Biochemist: The target is an adhesin from the Azotobacter group, with this sequence: MALMALLFSAGTLADNDIRLRNMQLITMSHKTYLQGTGVNISGHDLENVAIDLDILKAGQVVGSRIAEARAIGADEAWRIWLPIDIAGSDGFRVRNIRSTRATSEGTAAH

The starting minibinder is: MEVKLIVDGEELKAEPNKVEEDQDNALSYYAYSEKNNQEYFLFVTKNGKVKVWKRKGKKLTPQKVKHELKDNILTITVSEENQ

Here is the predicted structure of the unmutated complex.
Amino acid sequence: MALMALLFSAGTLADNDIRLRNMQLITMSHKTYLQGTGVNISGHDLENVAIDLDILKAGQVVGSRIAEARAIGADEAWRIWLPIDIAGSDGFRVRNIRSTRATSEGTAAH
Amino acid sequence: MEVKLIVDGEELKAEPNKVEEDQDNALSYYAYSEKNNQEYFLFVTKNGKVKVWKRKGKKLTPQKVKHELKDNILTITVSEENQ
């Protein structure tokens, strides 16, 4: 159980661009939020950062959410604060982390 | 190890955010200046790299810092000249 959770609970996935820190669900006033810190570790400015999340209830996926940031400069971070409006949710899983490296010069075509 | 953050001459005690080992064996800390109503997030690696961010809403802005480890106290000073 704990070993599988460790293998699949890489909520701080070693993505090449984004490192997630201290990701947790918190409950305030009967509302659940996902909080954490996303850190840009790529060495590049990033745009359109998105964290695709499965929301869990008793180990079962009951919904999905996306935590987004429009632009995160090199070495910057952002606070993730995402309302989870799914009753009874008690867990989450990072499914994917997406971003686009912003290159002001571009290498031509795009 | 005790961690202190110095900003504008104010000494802030940094508290651990998480006690469990992080992915790269790094420690995360949080500091708050009541005087300035300002949150800081700190990241300290076992190889001695220190990162500090100042919170601006949802964005965390990196701060230039100097640090010194002496007598098991890590003192981190934010450089304000370029801020």

Structural biologist: All structures and binding effects here are computed rather than measured, so they may be mistaken.

Biochemist: Is binding lost with E21Y?

Structural biologist: No, a large gain is predicted. The binder's loop residue Glu21 has no stable partner, whereas tyrosine rests against target Leu20, Met23, Phe92 and Val94, and its backbone pairs with target Asn22 and Met23. Covering that hydrophobic patch probably anchors the loop. This mutant becomes the template, the design we build on and compare against.

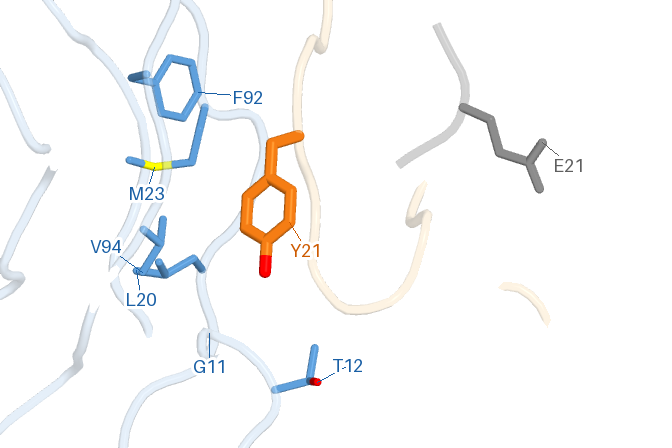
E21Y, with the old side chain overlaid in gray, the new one in orange, and target Leu20, Met23, Phe92 and Val94 in blue. In every panel, a dashed line is a polar contact in that particular model; the text follows the consensus of the predictions, so the two can differ.

Biochemist: What verdict would you give D22N?

Structural biologist: Unfavourable; predicted binding drops sharply. Both loop side chains touch target Arg21, but asparagine loses aspartate's hydrogen bond to the backbone of target Asn22. Removing a negative charge beside arginine may add to the cost.

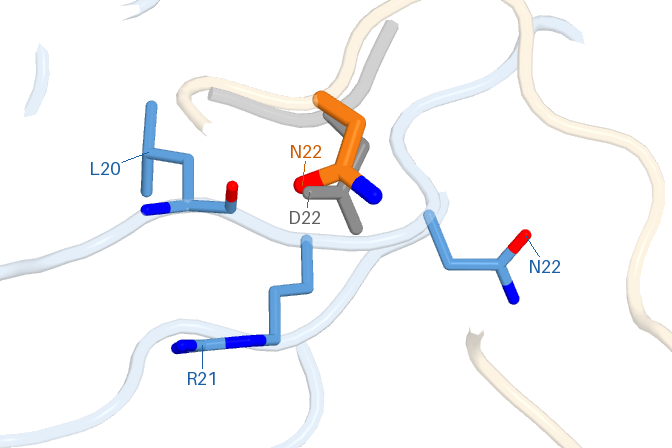
D22N with target Leu20, Arg21 and Asn22.

Biochemist: Would D24F make the binder better?

Structural biologist: Probably not; it looks far worse. Asp24, in the same binder loop, forms salt bridges with target Arg19 and Arg21. Phenylalanine only grazes them and has no charge to offer, which likely explains the decline.

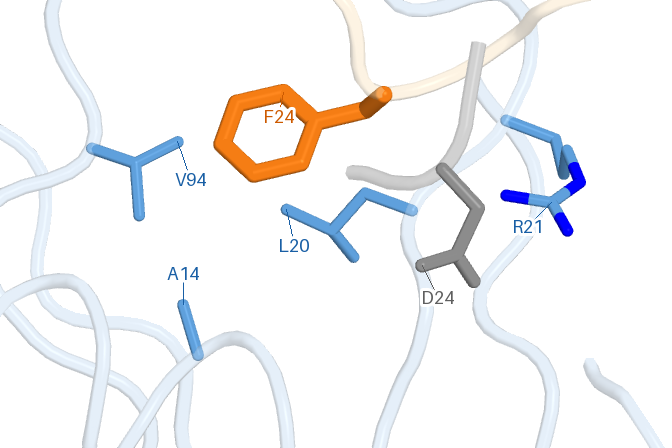
D24F, old binder overlaid on the new pose, with target Leu20 and Arg21.

Biochemist: Does D24T improve complementarity?

Structural biologist: No, modelled binding worsens greatly. Threonine touches target Arg19, but both salt bridges disappear. Being small and polar is apparently not enough here.

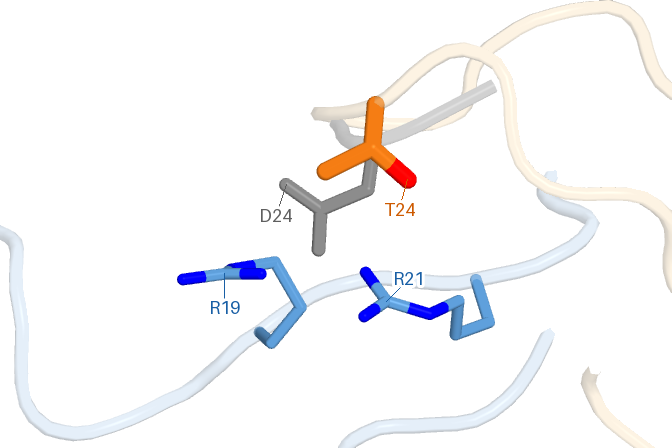
D24T with target Arg19 and Arg21.

Biochemist: Is binding lost with E20S?

Structural biologist: Yes, it is predicted to decline. The binder's Glu20 lies against target Gln24 and hydrogen-bonds to the backbone at target Met23 and Leu25. Serine keeps only the Gln24 contact, perhaps being too short to hold the loop in place.

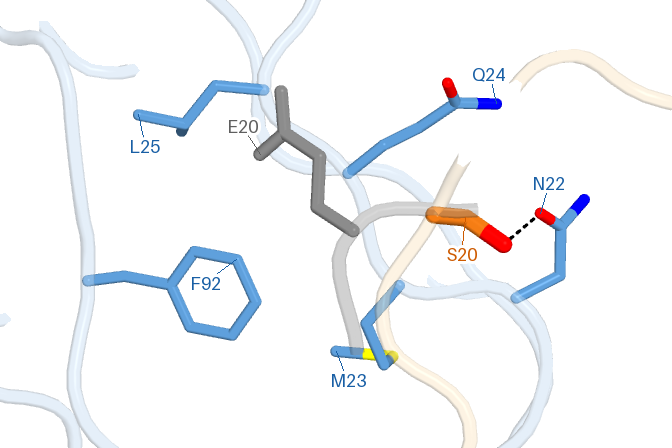
E20S with target Met23, Gln24 and Leu25.

Biochemist: How would you judge L60S?

Structural biologist: Unfavourably; computed binding goes down. Leu60, on the binder's sixth strand, pairs its backbone with target Ala77 and nestles against Ala77 and Trp78. Serine retains only the Ala77 contacts, suggesting that some nonpolar bulk helps.

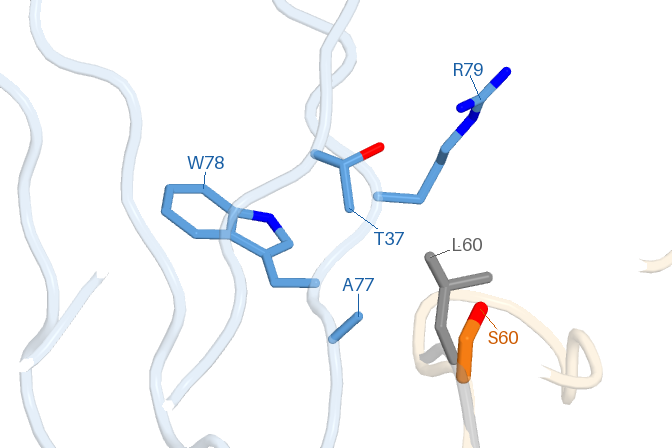
L60S with target Ala77, Trp78 and Arg79.

Biochemist: Would L60E make a better binder?

Structural biologist: Probably not; it looks much worse. This mutant cannot be placed reliably on the target, so there are no new contacts to interpret. A charge may be poorly tolerated where leucine meets target Ala77 and Trp78.

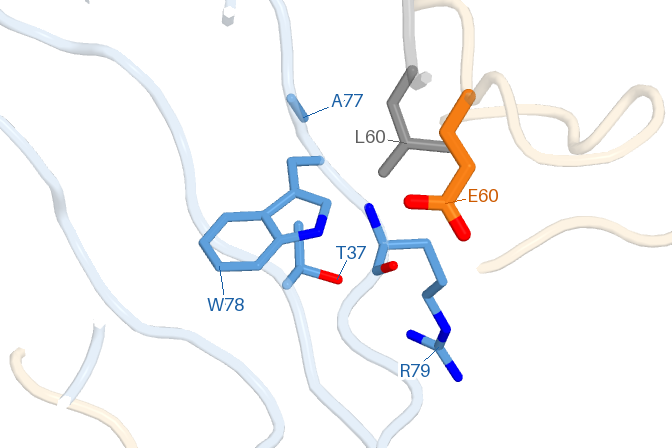
L60E with target Thr37, Ala77 and Trp78.

Biochemist: Does Q23D improve the fit?

Structural biologist: No, predicted binding is essentially unchanged. Either loop residue touches target Arg19 and Leu20 and hydrogen-bonds to the Leu20 backbone, which may explain the tolerance. The template keeps Gln23.

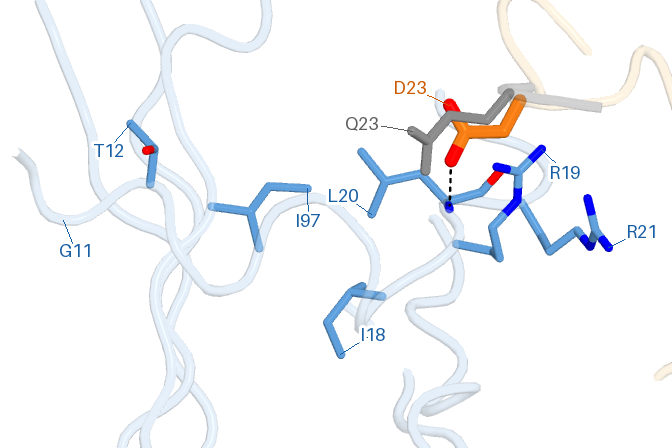
Q23D with target Arg19, Leu20 and Arg21.

Biochemist: Does D24Q cost any binding?

Structural biologist: Yes, it is expected to decline. Glutamine reaches target Arg19 and Arg21 and hydrogen-bonds to the latter, but forms neither of aspartate's salt bridges. That partial replacement may be why it suffers less than phenylalanine or threonine.

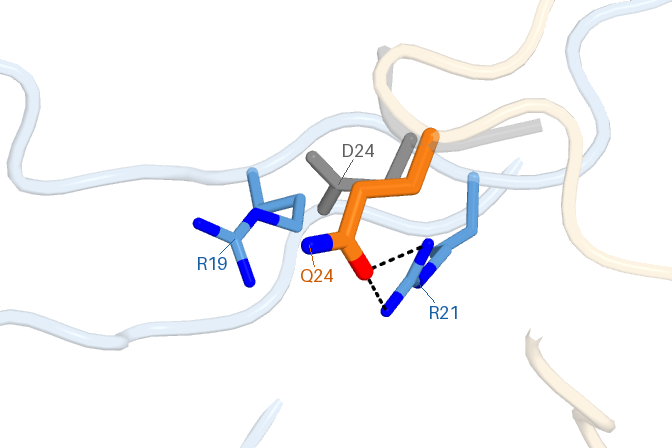
D24Q with target Arg19 and Arg21.

Biochemist: What is your verdict on E20F?

Structural biologist: Unfavourable; modelled binding falls steeply. Phenylalanine trades glutamate's contacts with target Met23, Gln24 and Leu25 for one with target Asn22. Binder Gln23 also loses its backbone pairing with target Leu20, so the disturbance seems to spread along the loop.

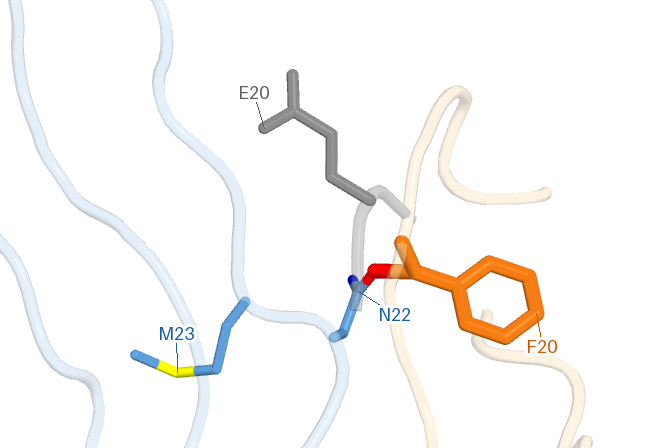
E20F, old binder overlaid on the new pose, with target Asn22 and Met23.

Biochemist: Would R55M improve the binder?

Structural biologist: Probably not; it looks far worse. Arg55, on the binder's fifth strand, sits near the like charge of target Arg79, and methionine replaces that with packing, which ought to help. Binder Trp53 loses touch with target Asp75 and Glu76, but it does so in the neutral Q23D too. The contacts don't explain this result.

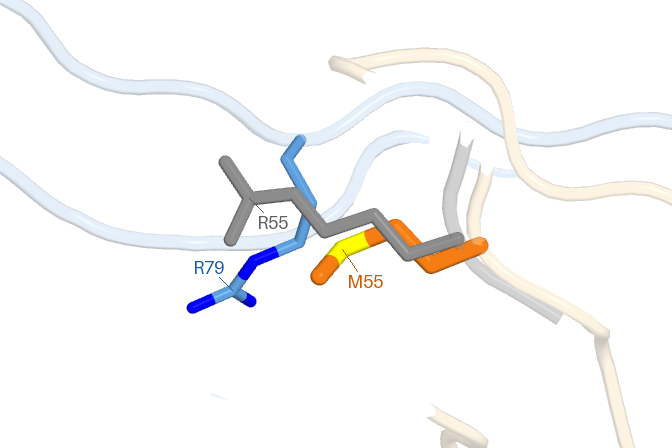
R55M with target Arg79.

Biochemist: Does Y21L improve complementarity at the interface?

Structural biologist: No, predicted binding worsens. Leucine preserves the backbone hydrogen bonds and still touches target Met23, but gives up target Leu20, Phe92 and Val94. In this template, it appears to cover too little of the patch.

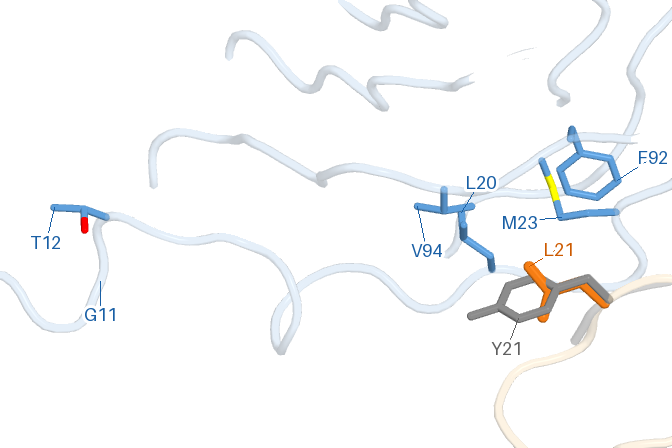
Y21L with target Leu20, Met23, Phe92 and Val94.

Biochemist: Is binding lost with V19T?

Structural biologist: No, the prediction is a gain. Val19 in the binder's loop leans on target Asn22. Threonine, similar in shape but bearing a hydroxyl, keeps that contact and adds a hydrogen bond. Binder Asn17 and Lys18 also gain bonds to that asparagine, so a small polar network may be responsible. The substitution joins the template.

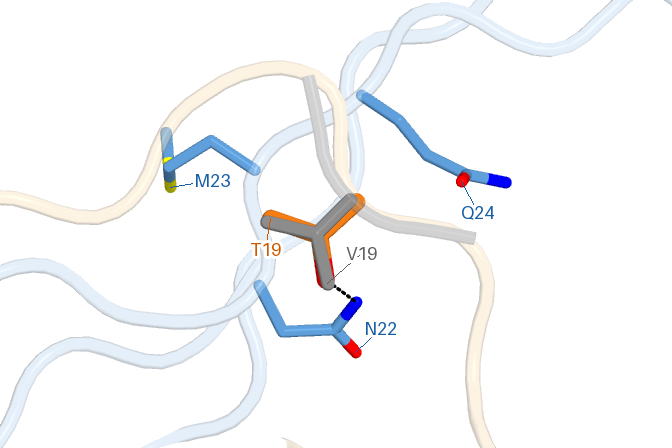
V19T with target Asn22, Met23 and Gln24.

Biochemist: What verdict does K51E get?

Structural biologist: Favourable; computed binding goes up. Lys51, on the binder's fifth strand, makes no lasting contact, while glutamate forms a salt bridge with target Arg21. That pairing plausibly accounts for the gain, and Glu51 is carried forward.

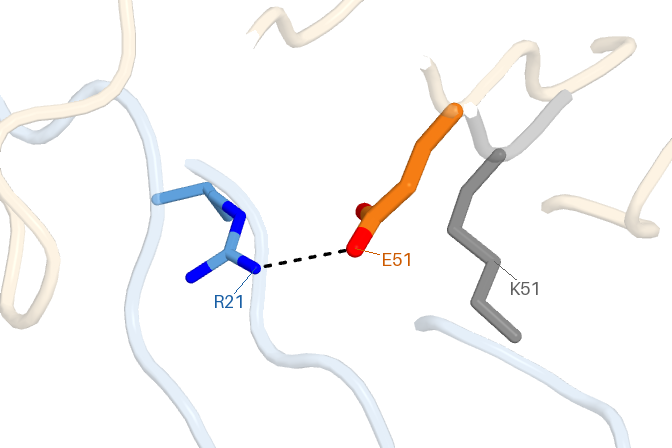
K51E with target Arg21.

Biochemist: Would N17E make the binder better?

Structural biologist: Probably not; it looks about the same. The binder's loop residue Asn17 only brushes target Asn22. Glutamate skims both that residue and target Arg79 without forming a salt bridge. Asn17 stays.

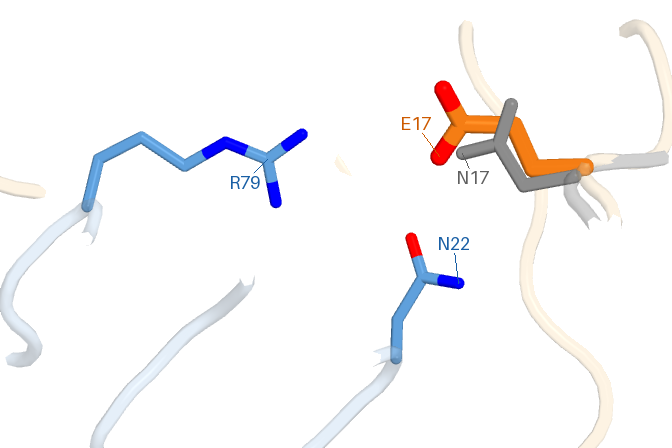
N17E with target Asn22 and Arg79.

Biochemist: Does K58D make a better match to the target?

Structural biologist: Yes, predicted binding improves. This binder loop position pairs its backbone with target Arg79 before and after, so the direct contact offers no explanation. Swapping positive for negative near an arginine may help, though no salt bridge appears, and neighbouring binder Lys59 now touches target Glu76. Asp58 enters the template.

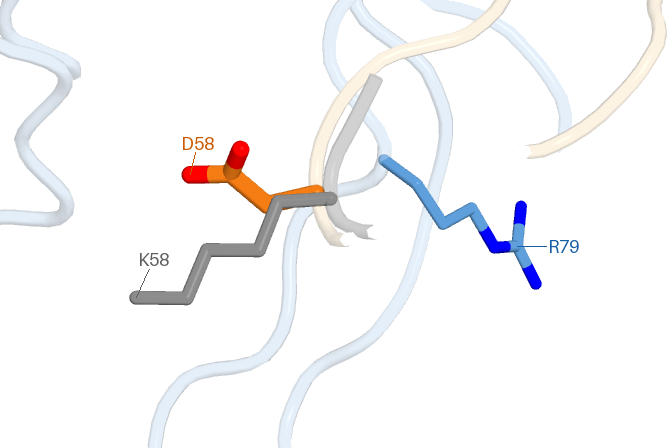
K58D with target Arg79.

Biochemist: Is any binding lost with L60Y?

Structural biologist: Yes, a large decline is predicted. Like leucine, tyrosine bonds to the backbone of target Ala77 and lies against Ala77 and Arg79, leaving the cause unclear. The bigger ring may shift the binder, whose Asn17 and Gln23 lose hydrogen bonds to target Asn22 and Arg19, respectively.

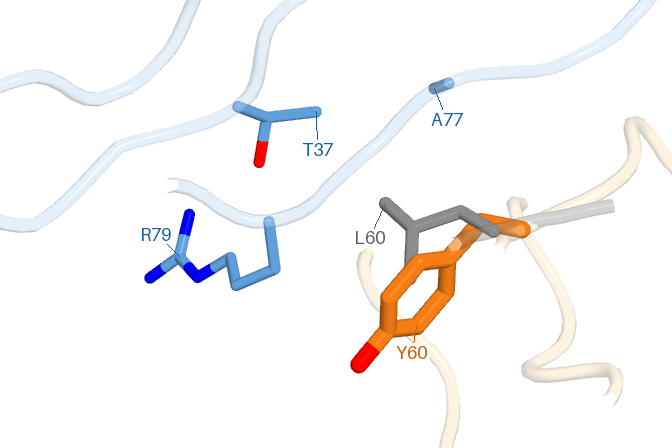
L60Y with target Thr37, Ala77 and Arg79.

Biochemist: How would you judge Y21L on the current template?

Structural biologist: Neutral; modelled binding is about flat. This time leucine reaches target Leu20, Met23 and Phe92, missing only Val94 among tyrosine's partners. Covering the patch seems to matter more than having a ring. The template retains Tyr21.

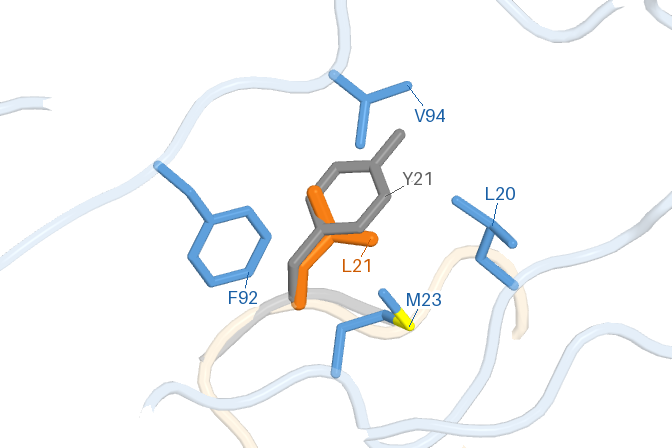
Y21L with target Leu20, Met23, Phe92 and Val94.

Biochemist: Would F41Y improve the binder?

Structural biologist: Probably not; it looks unchanged. On the binder's fourth strand, either ring rests against target Arg79, and the added hydroxyl finds no partner on the target. Phe41 stays.

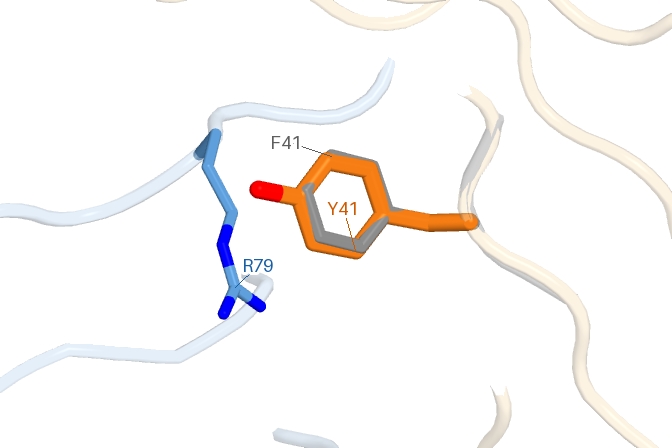
F41Y with target Arg79.

Biochemist: Which design comes out best overall?

Structural biologist: The one combining E21Y, V19T, K51E and K58D. It is predicted to bind far better than the start, with a confidently modelled interface. Its sequence is: MEVKLIVDGEELKAEPNKTEYDQDNALSYYAYSEKNNQEYFLFVTKNGKVEVWKRKGDKLTPQKVKHELKDNILTITVSEENQ

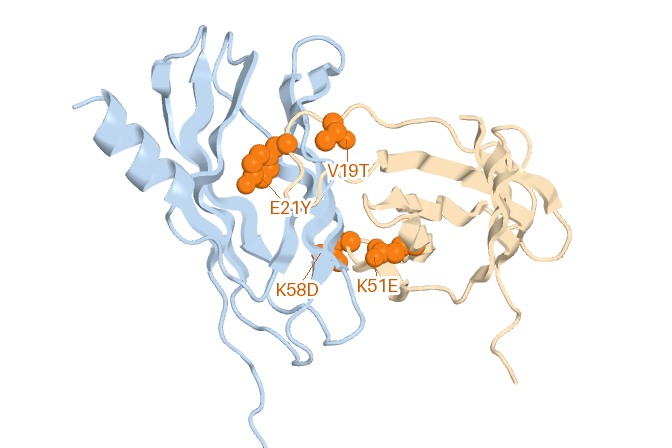
The final complex, with the target in pale blue, the binder in pale orange and the substituted side chains as orange spheres.

Biochemist: What does this target want from a binder?

Structural biologist: The predictions favour a loop, binder positions 17 to 24, that hydrogen-bonds along the target's backbone and lays a hydrophobic side chain over target Leu20, Met23, Phe92 and Val94. Tyrosine at 21 does this in both templates compared, while leucine matches it only in the later one. Beside it, threonine at 19 and glutamate at 20 supply hydrogen bonds.

They also favour negative charge near the target's arginines: binder Asp24 bridging Arg19 and Arg21, binder Asp22 and Glu51 beside Arg21, and binder Asp58 near Arg79. On the binder's strands, Phe41, Phe43, Trp53 and Leu60 provide the packing, with position 60 apparently best served by a medium-sized nonpolar residue.

The substitutions to avoid, on these predictions, are those that neutralise binder Asp22 or Asp24, put serine or phenylalanine at 20, put serine, glutamate or tyrosine at 60, or exchange Arg55 for methionine. Binder positions 17, 23 and 41 each tolerate the one alternative tried, with no predicted gain.